A phenylalanine lies exposed on a β-sheet of the target, a DUF3805 domain-containing protein from Methanomassiliicoccales. A methionine and several tyrosines share the sheet with it, and a neighbouring helix carries both hydrophobic and positively charged side chains.

The target sequence, possibly one domain of the full protein: MTDAKGIMERFIRDYYGMFGKFKIDEDSDESYATASSPDGDSTSMVGLEISTNADSDFESKCDFIKTKQKRLGPMGNAESFIYPSGFDEHYGVILNYDIHGKKGGFFYYTGRKGCLTVSIQAYHTQAMEAIPESERNALIDAVFSAIKR

The starting minibinder, 89 residues long: MELRKLVIIVPYSEKLLKYFQEAKELFEQIKSLEVEDGKLRITVEFLEDEKEEADFILEFIYSLVRIMYKRVKVTVELDGEATEEILKV

The two are predicted to dock like this:
């Protein structure tokens, strides 16, 4: 239900898209899990935090993401996006860069369901494009589905 | 035009080294990437009219570090003046 590592493992195992090829970092635990692309493929990684701590609540995560949007926005074309999934509150920012034809991006998402706050961060470069919206939303939906039960 | 020097020092990780090597290919201002005493040291040199690029590179590196580590102490040196900062998710 609230095990970040278990949620990430299940998502990767069952997902046919890009994240289905990722490998879980051995240091992942119930509060924070990371996964990254296999060696030789893309340079991509995703992090998932699940917290009930006041220092990591929705307001704090939202403020953090807005700060990232301001600092990366001038060169990175950072834009907010709206994808509630089923969260009570949510906020997301996607950044897509193009540096001399080399493309990539980050996305950040935070959502609250009751006293739980989730935070998702992702980085992707090898596709020469930002993470597709459908892949981003699939991860968000999987996290919500896992925590709601 | 003055050449400025930004150095970012983080704990060593084999994955982070790979990401930093790729960042070095992405940004010409990243001049060196060194591994020493369990740390990764990435050096950025920039001219005064490249401050926006330097700021972006710093936040780019920070974003990679934050995904890799839930909570980590980093050292940032600007023109030889070092500060320590805690990066957290």
């Amino acid at each position: 239900m609230t095990d970040a590592k278990g949620i990430m493992e299940r998502f990767i195992r069952d997902y046919y898209g890009m994240f289905g090829k990722f490998k879980i970092d051995e240091d992942s635990d119930e509060s924070y899990a990371t996964a990254s692309s296999p060696d030789g493929d893309s340079t991509s990684m995703v992090g998932l935090e699940i917290s009930t701590n006041a220092d990591s609540d929705f307001e704090s995560k939202c403020d953090f993401i807005k700060t990232k949007q301001k600092r990366l926005g001038p060169m990175g074309n950072a834009e907010s996006f709206i994808y509630p999934s089923g969260f009570d509150e949510h906020y997301g920012v996607i950044l897509n860069y193009d540096i001399h034809g080399k493309k990539g991006g980050f996305f950040y998402y935070t959502g609250r369901k009751g006293c739980l706050t989730v935070s998702i961060q992702a980085y992707h470069t090898q596709a020469m494009e930002a993470i597709p919206e459908s892949e981003r939303n699939a991860l968000i939906d999987a996290v919500f589905s896992a925590i709601k039960r | 035009m003055e050449l400025r020097k930004l150095v970012i020092i983080v704990p060593y990780s084999e994955k982070l080294l790979k990401y930093f090597q790729e960042a070095k290919e992405l940004f010409e201002q990243i001049k060196s990437l060194e591994v020493e005493d369990g740390k990764l040291r990435i050096t950025v040199e920039f001219l005064e009219d490249e401050k926006e690029e330097a700021d972006f590179i710093l936040e780019f590196i920070y974003s990679l570090v934050r995904i890799m580590y839930k909570r980590v102490k980093v050292t940032v040196e600007l023109d030889g003046e070092a500060t320590e900062e805690i990066l957290k998710v």

Every structure and every shift in binding described here comes from computation, not experiment.

The binder's second helix lays Phe60, Ser63, Leu64 and Ile67 against that phenylalanine, target Phe106, while its first helix runs past target Thr43 and Met45. Each design makes one replacement in the reference, the best design so far, and is compared with it. The starting sequence is the first reference.

The first design puts tyrosine in place of binder Ile67, which nestles against target Met45, Phe106, Gln121 and Ala122 and makes a backbone hydrogen bond to Tyr32. It is a far poorer predicted binder and is set aside. Of those partners the tyrosine keeps only Met45, and it hydrogen-bonds to target Ser36. Contacts also change at binder Lys15, Leu26 and Phe56, suggesting that the large, polar-tipped ring does not fit and displaces the binder.

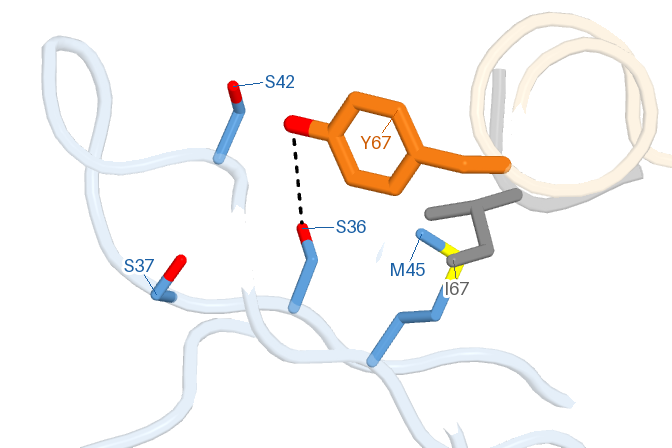
Tyrosine (orange) in place of binder Ile67 (gray, old binder overlaid on the new pose), with target Ser36, Ser37, Ser42 and Met45 in blue. Dashes in these pictures mark polar contacts in a single prediction; some don't hold up in repeat predictions, and the text doesn't count them.

Next comes glutamine in place of binder Ser13, a loop residue with no lasting target contact. The modelled interface improves, and this design becomes the reference. The glutamine has no steady partner either. Nearby, binder Lys18 gains contacts with target Ser37 and Thr43, binder Tyr19 settles against target Ser44, and binder Lys15 loses its bond to target Ser36. The benefit may be indirect, through the seating of the first helix.

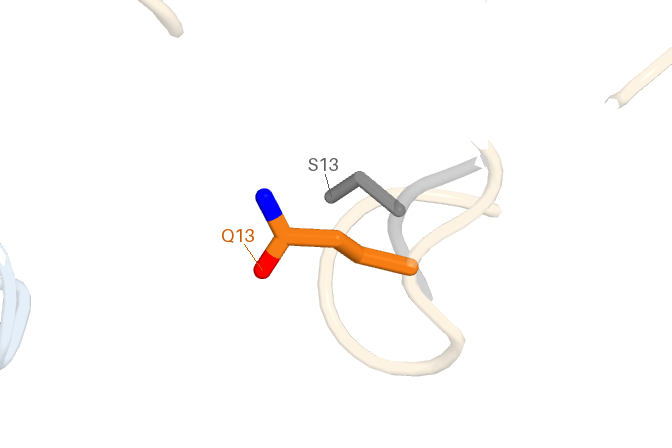
Glutamine in place of binder Ser13, with no target residue near enough to draw.

Binder Arg66, in the second helix, rests on target Phe64 and bonds through its backbone to Tyr32, with its charge near target Lys68. Glutamine in its place gives a better predicted binder, so the reference now carries both Gln13 and Gln66. The Phe64 and Tyr32 contacts persist, and the amide hydrogen-bonds to Lys68. Removing repulsion between two positive charges probably explains the gain.

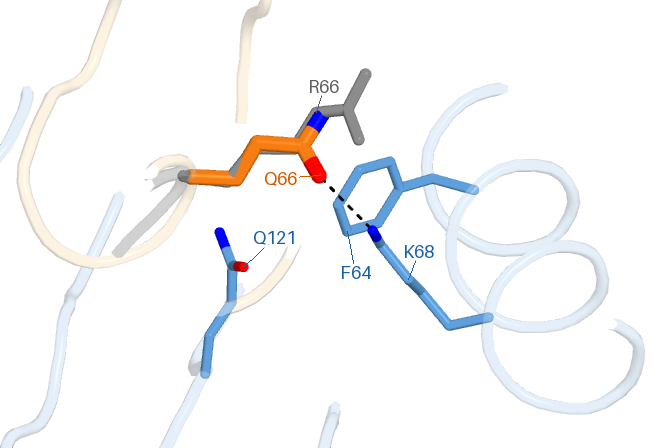
Glutamine in place of binder Arg66, beside target Phe64, Lys68 and Gln121.

Lysine in place of binder Leu16 alters a first-helix position with no regular target partner. Predicted binding is about the same, and the reference stands. The lysine forms a salt bridge with target Asp25 and a hydrogen bond with Ser36. Such pairs compete with water, which may be why they add little.

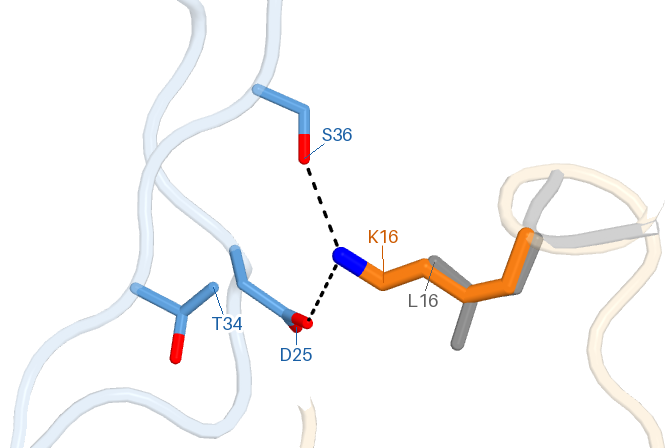
Lysine in place of binder Leu16, with target Asp25, Thr34 and Ser36.

Binder Lys18 bonds to the backbone of target Ser37, pairs with Asp39 and leans on Thr43. Proline in its place is predicted to be tolerated, though it is not carried forward. The proline only grazes Thr43, so the lysine's polar contacts seem dispensable. Proline often disrupts helices, but may be accommodated this near the start of one.

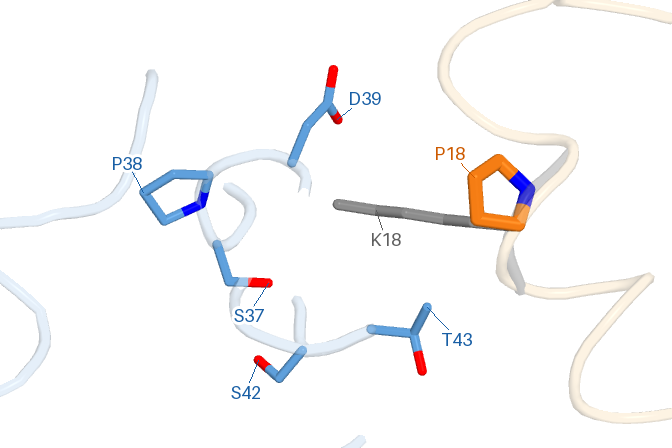
Proline in place of binder Lys18, near target Ser37, Asp39 and Thr43.

Asparagine in place of binder Gln66 shortens a residue that touches target Tyr32, Phe64 and Lys68. The modelled interface holds level, and Gln66 stays. Asparagine loses the backbone bond to Tyr32 but still meets Phe64 and hydrogen-bonds to Lys68, supporting the idea that a neutral amide of either length suits this spot.

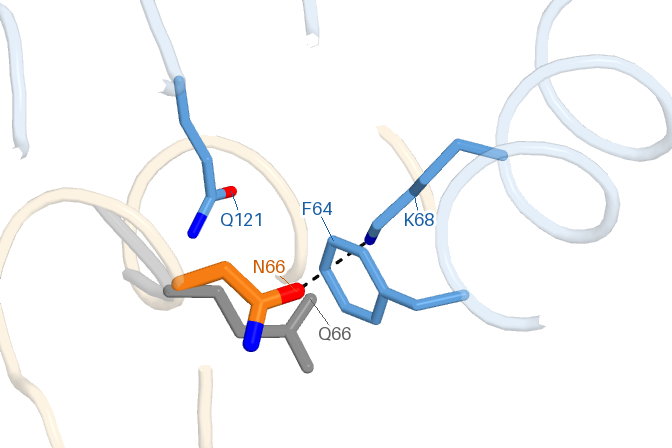
Asparagine in place of binder Gln66, with target Phe64, Lys68 and Gln121.

In the reference, binder Lys15 forms a salt bridge from the first helix to target Asp25. Asparagine in its place makes little predicted difference and is not adopted. It scarcely reaches Asp25, so this charge pair appears to contribute little.

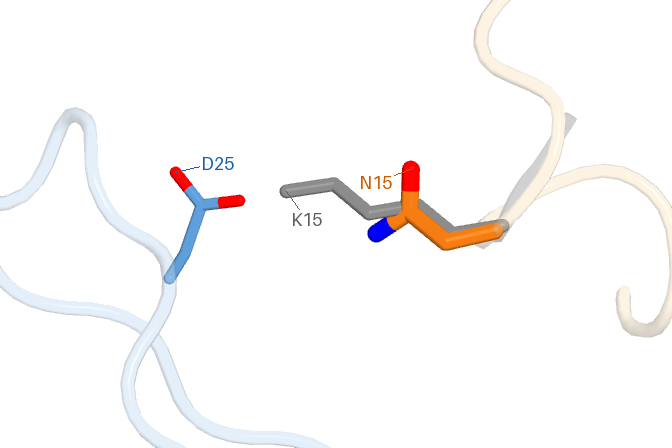
Asparagine in place of binder Lys15, opposite target Asp25.

Arginine in place of binder Phe60 changes a second-helix residue that sits among target Tyr97, Phe106 and Tyr123. The modelled interface deteriorates sharply, and the reference is kept. Arginine retains only Tyr123, to which it also hydrogen-bonds, while binder Lys18 and Tyr19 lose their bonds to the target backbone. A charged group is probably costly to bury among these rings and cannot reproduce the phenyl ring's fit.

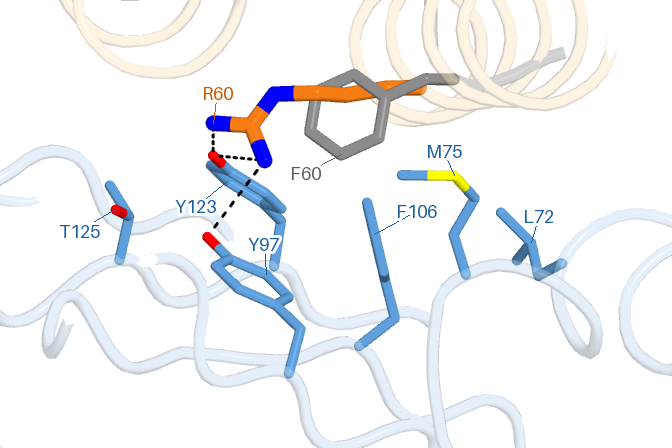
Arginine in place of binder Phe60, with target residues including Tyr97, Phe106 and Tyr123.

Leucine in place of binder Phe60 faces the same target aromatics. This replacement is predicted to be damaging, though less so than arginine, and Phe60 remains. Leucine touches only target Phe106, and a new bond from binder Ser63 to target Tyr108 does not compensate. Hydrophobicity alone seems insufficient, as the smaller side chain fails to reach the tyrosines.

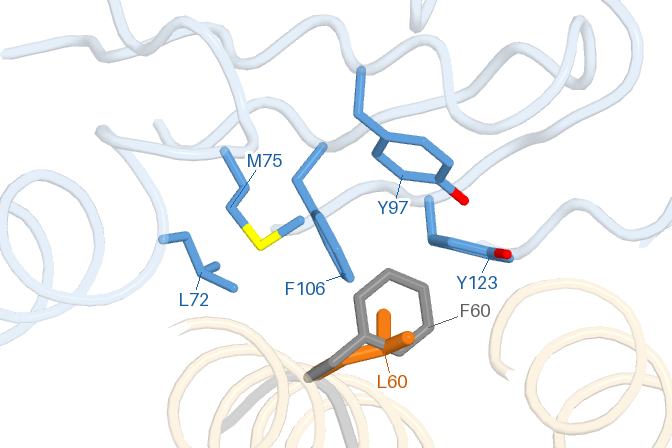
Leucine in place of binder Phe60, amid target Leu72, Met75, Tyr97, Phe106 and Tyr123.

Binder Glu59 faces the target's helix, forming salt bridges with Lys68 and Arg71 and lying against Arg71 and Leu72. With arginine in its place, the design is a comparable predicted binder, and the reference is unchanged. The new side chain rests on target Arg71 despite their like charges. The contacts do not explain why this reversal costs so little.

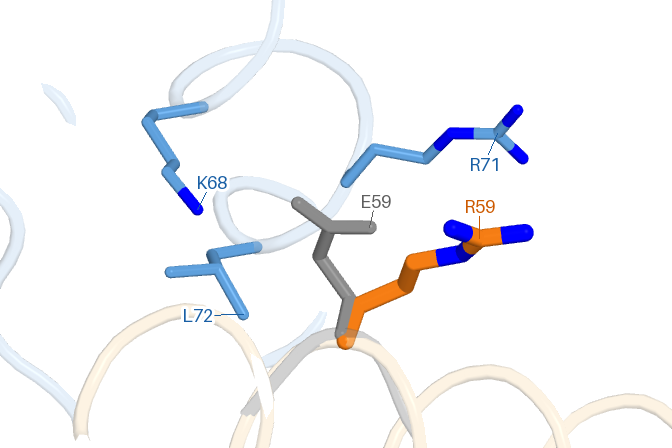
Arginine in place of binder Glu59, facing target Lys68, Arg71 and Leu72.

Glycine in place of binder Lys70 removes the side chain of a loop residue that bonds to target Ser31 and lies along Tyr32. The prediction hardly moves, so Lys70 is retained. Glycine just brushes Tyr32. Binder Arg71 and Lys88 now engage target Asp55, perhaps offsetting the loss, although Lys88 also approaches the positive target Lys61.

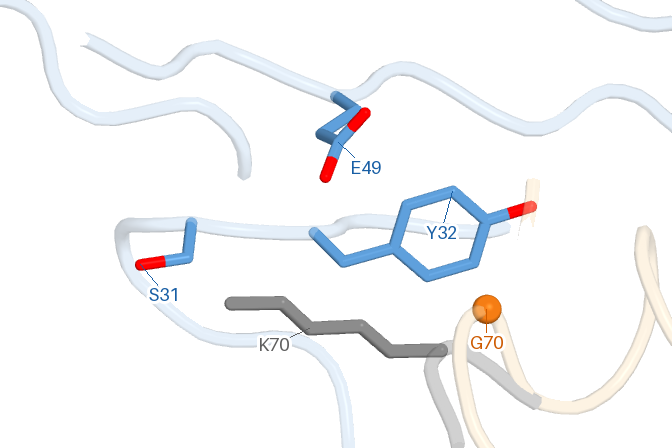
Glycine in place of binder Lys70, near target Ser31, Tyr32 and Glu49.

Another design has valine in place of binder Glu59, the salt-bridge partner of target Lys68 and Arg71. It is predicted to be tolerated but does not displace the reference. Valine keeps the packing against target Arg71 and Leu72, and binder Asp55 takes up a salt bridge with that arginine. Both replacements at 59 suggest that its negative charge is optional.

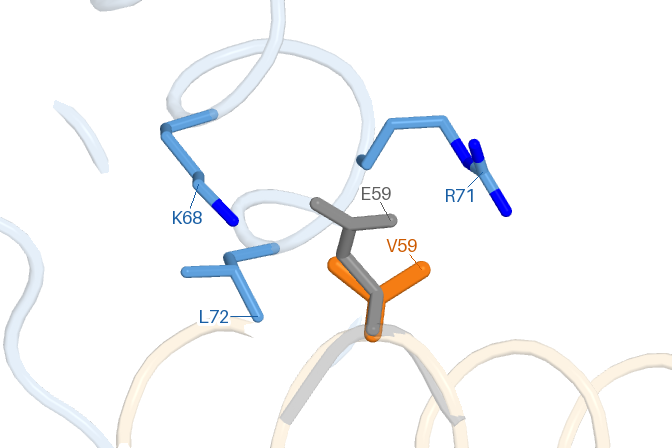
Valine in place of binder Glu59, with target Lys68, Arg71 and Leu72.

Binder Glu25, late in the first helix, hydrogen-bonds through its backbone to target Lys102. Aspartate in its place leaves predicted binding much as it was, and Glu25 stays. Contact with Lys102 becomes marginal, implying that the bond carries little weight.

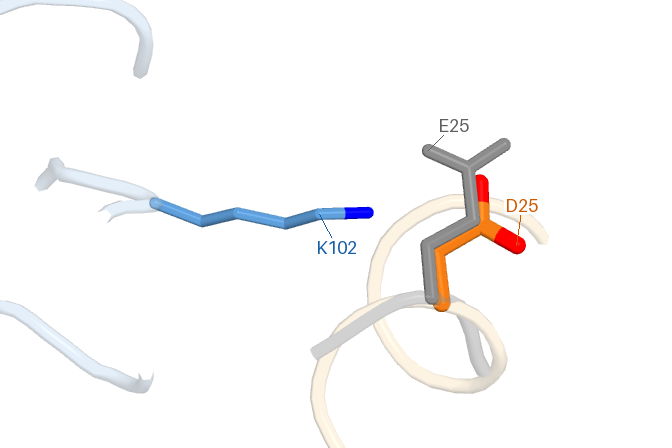
Aspartate in place of binder Glu25, beside target Lys102.

Arginine in place of binder Glu22 changes a first-helix residue that hydrogen-bonds to target Thr43, Tyr123 and Thr125. The modelled interface neither improves nor deteriorates, and the reference holds. Arginine lies against both threonines, bonds to Thr125 and reaches target Met128. These uncharged neighbours can apparently accept either charge.

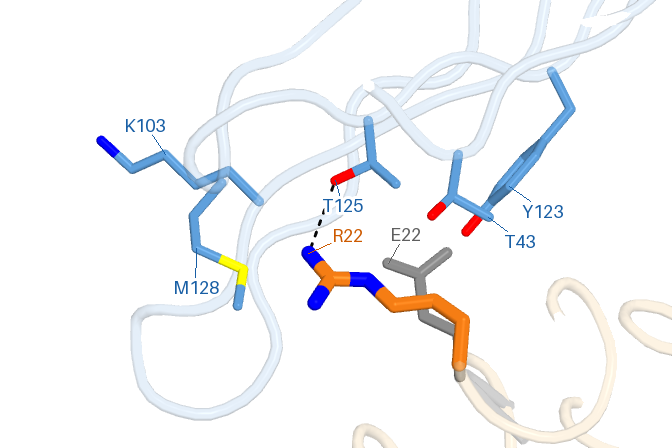
Arginine in place of binder Glu22, with target Thr43, Tyr123, Thr125 and Met128.

Asparagine in place of binder Glu22 brings a shorter side chain to the same target hydroxyl groups. The predicted effect is neutral, and Glu22 is kept. Asparagine simply rests on target Thr43, and binder Val89 loses touch with target Glu49. The glutamate's hydrogen bonds therefore look unnecessary.

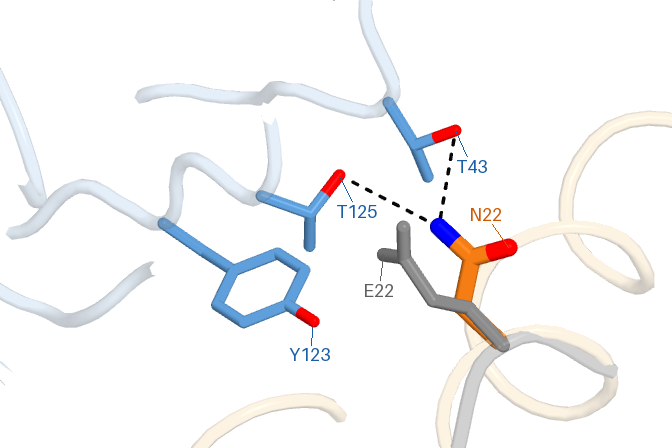
Asparagine in place of binder Glu22, near target Thr43, Tyr123 and Thr125.

Histidine in place of binder Lys18 revisits the contacts with target Ser37, Asp39 and Thr43. This design is about as good a predicted binder as the reference, which stays. Only the Thr43 contact survives, and binder Glu22 loses its bond to target Tyr123, again suggesting that these polar links matter little.

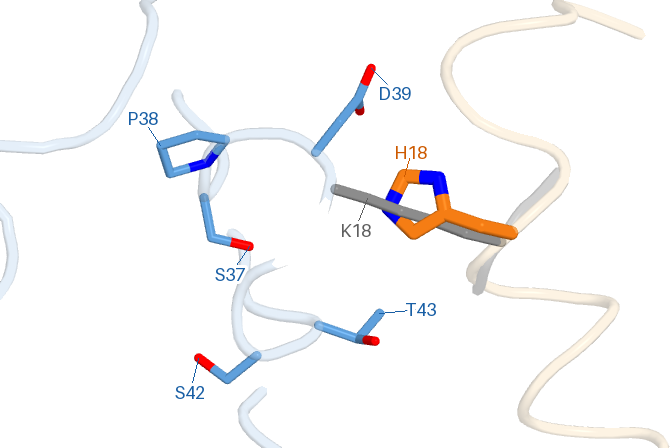
Histidine in place of binder Lys18, with target Ser37, Asp39 and Thr43.

Valine in place of binder Lys18 offers those same target residues a small nonpolar group. It is predicted to be tolerated, with no gain to carry forward. Valine makes only glancing contact with target Thr43. With three dissimilar replacements matching lysine, this position appears permissive.

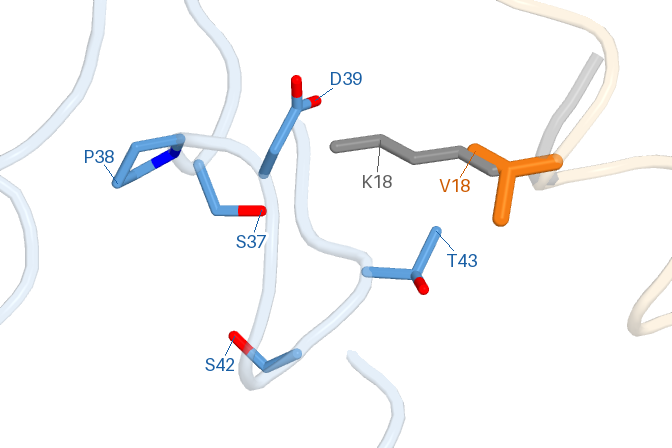
Valine in place of binder Lys18, alongside target Ser37, Pro38, Asp39 and Thr43.

Binder Leu26 ends the first helix against target Tyr97 and Lys102. Threonine in its place leaves modelled binding essentially level, and the reference is retained. Threonine contacts target Ile99 and Lys102, while binder Glu22 and Glu25 lose hydrogen bonds. New contacts from binder Phe56 to target Gly76 and from binder Ser63 to target Tyr108 may balance these losses.

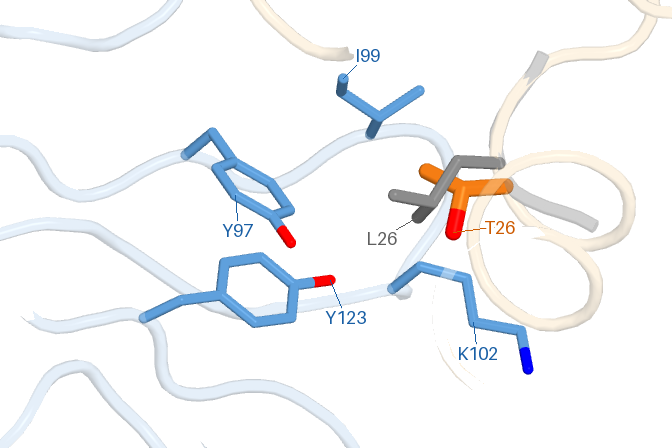
Threonine in place of binder Leu26, with target Tyr97, Ile99, Lys102 and Tyr123.

The best design overall has glutamine in place of both Ser13 and Arg66. It is a far better predicted binder than the start, and its interface is modelled with confidence.

Its sequence: MELRKLVIIVPYQEKLLKYFQEAKELFEQIKSLEVEDGKLRITVEFLEDEKEEADFILEFIYSLVQIMYKRVKVTVELDGEATEEILKV

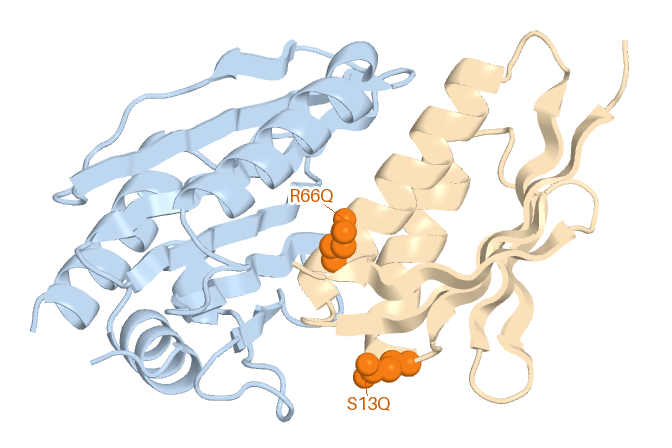
The final complex, with the target pale blue, the binder pale orange, and binder Gln13 and Gln66 as orange spheres.

The predictions favor a binder whose second helix fits closely over target Phe106 and its hydrophobic neighbours. Binder position 60 does best with phenylalanine, broad enough to span target Tyr97, Phe106 and Tyr123, and position 67 with a compact hydrophobic side chain such as isoleucine. Binder Tyr19, Phe56 and Leu64 extend this packing, though none is varied here. At binder position 66, a neutral amide suits the neighbouring target Lys68. Glutamine is also favored over serine in the binder's loop at 13, apparently indirectly.

The surrounding positions are more forgiving: binder residues 15, 16, 18, 22, 25, 26, 59 and 70 each accept the single replacements tried, and adding or removing a salt bridge there changes predicted binding little. The things to avoid, by these predictions, are a charge or a smaller aliphatic side chain at binder position 60, a bulky ring at 67, and a positive charge at 66.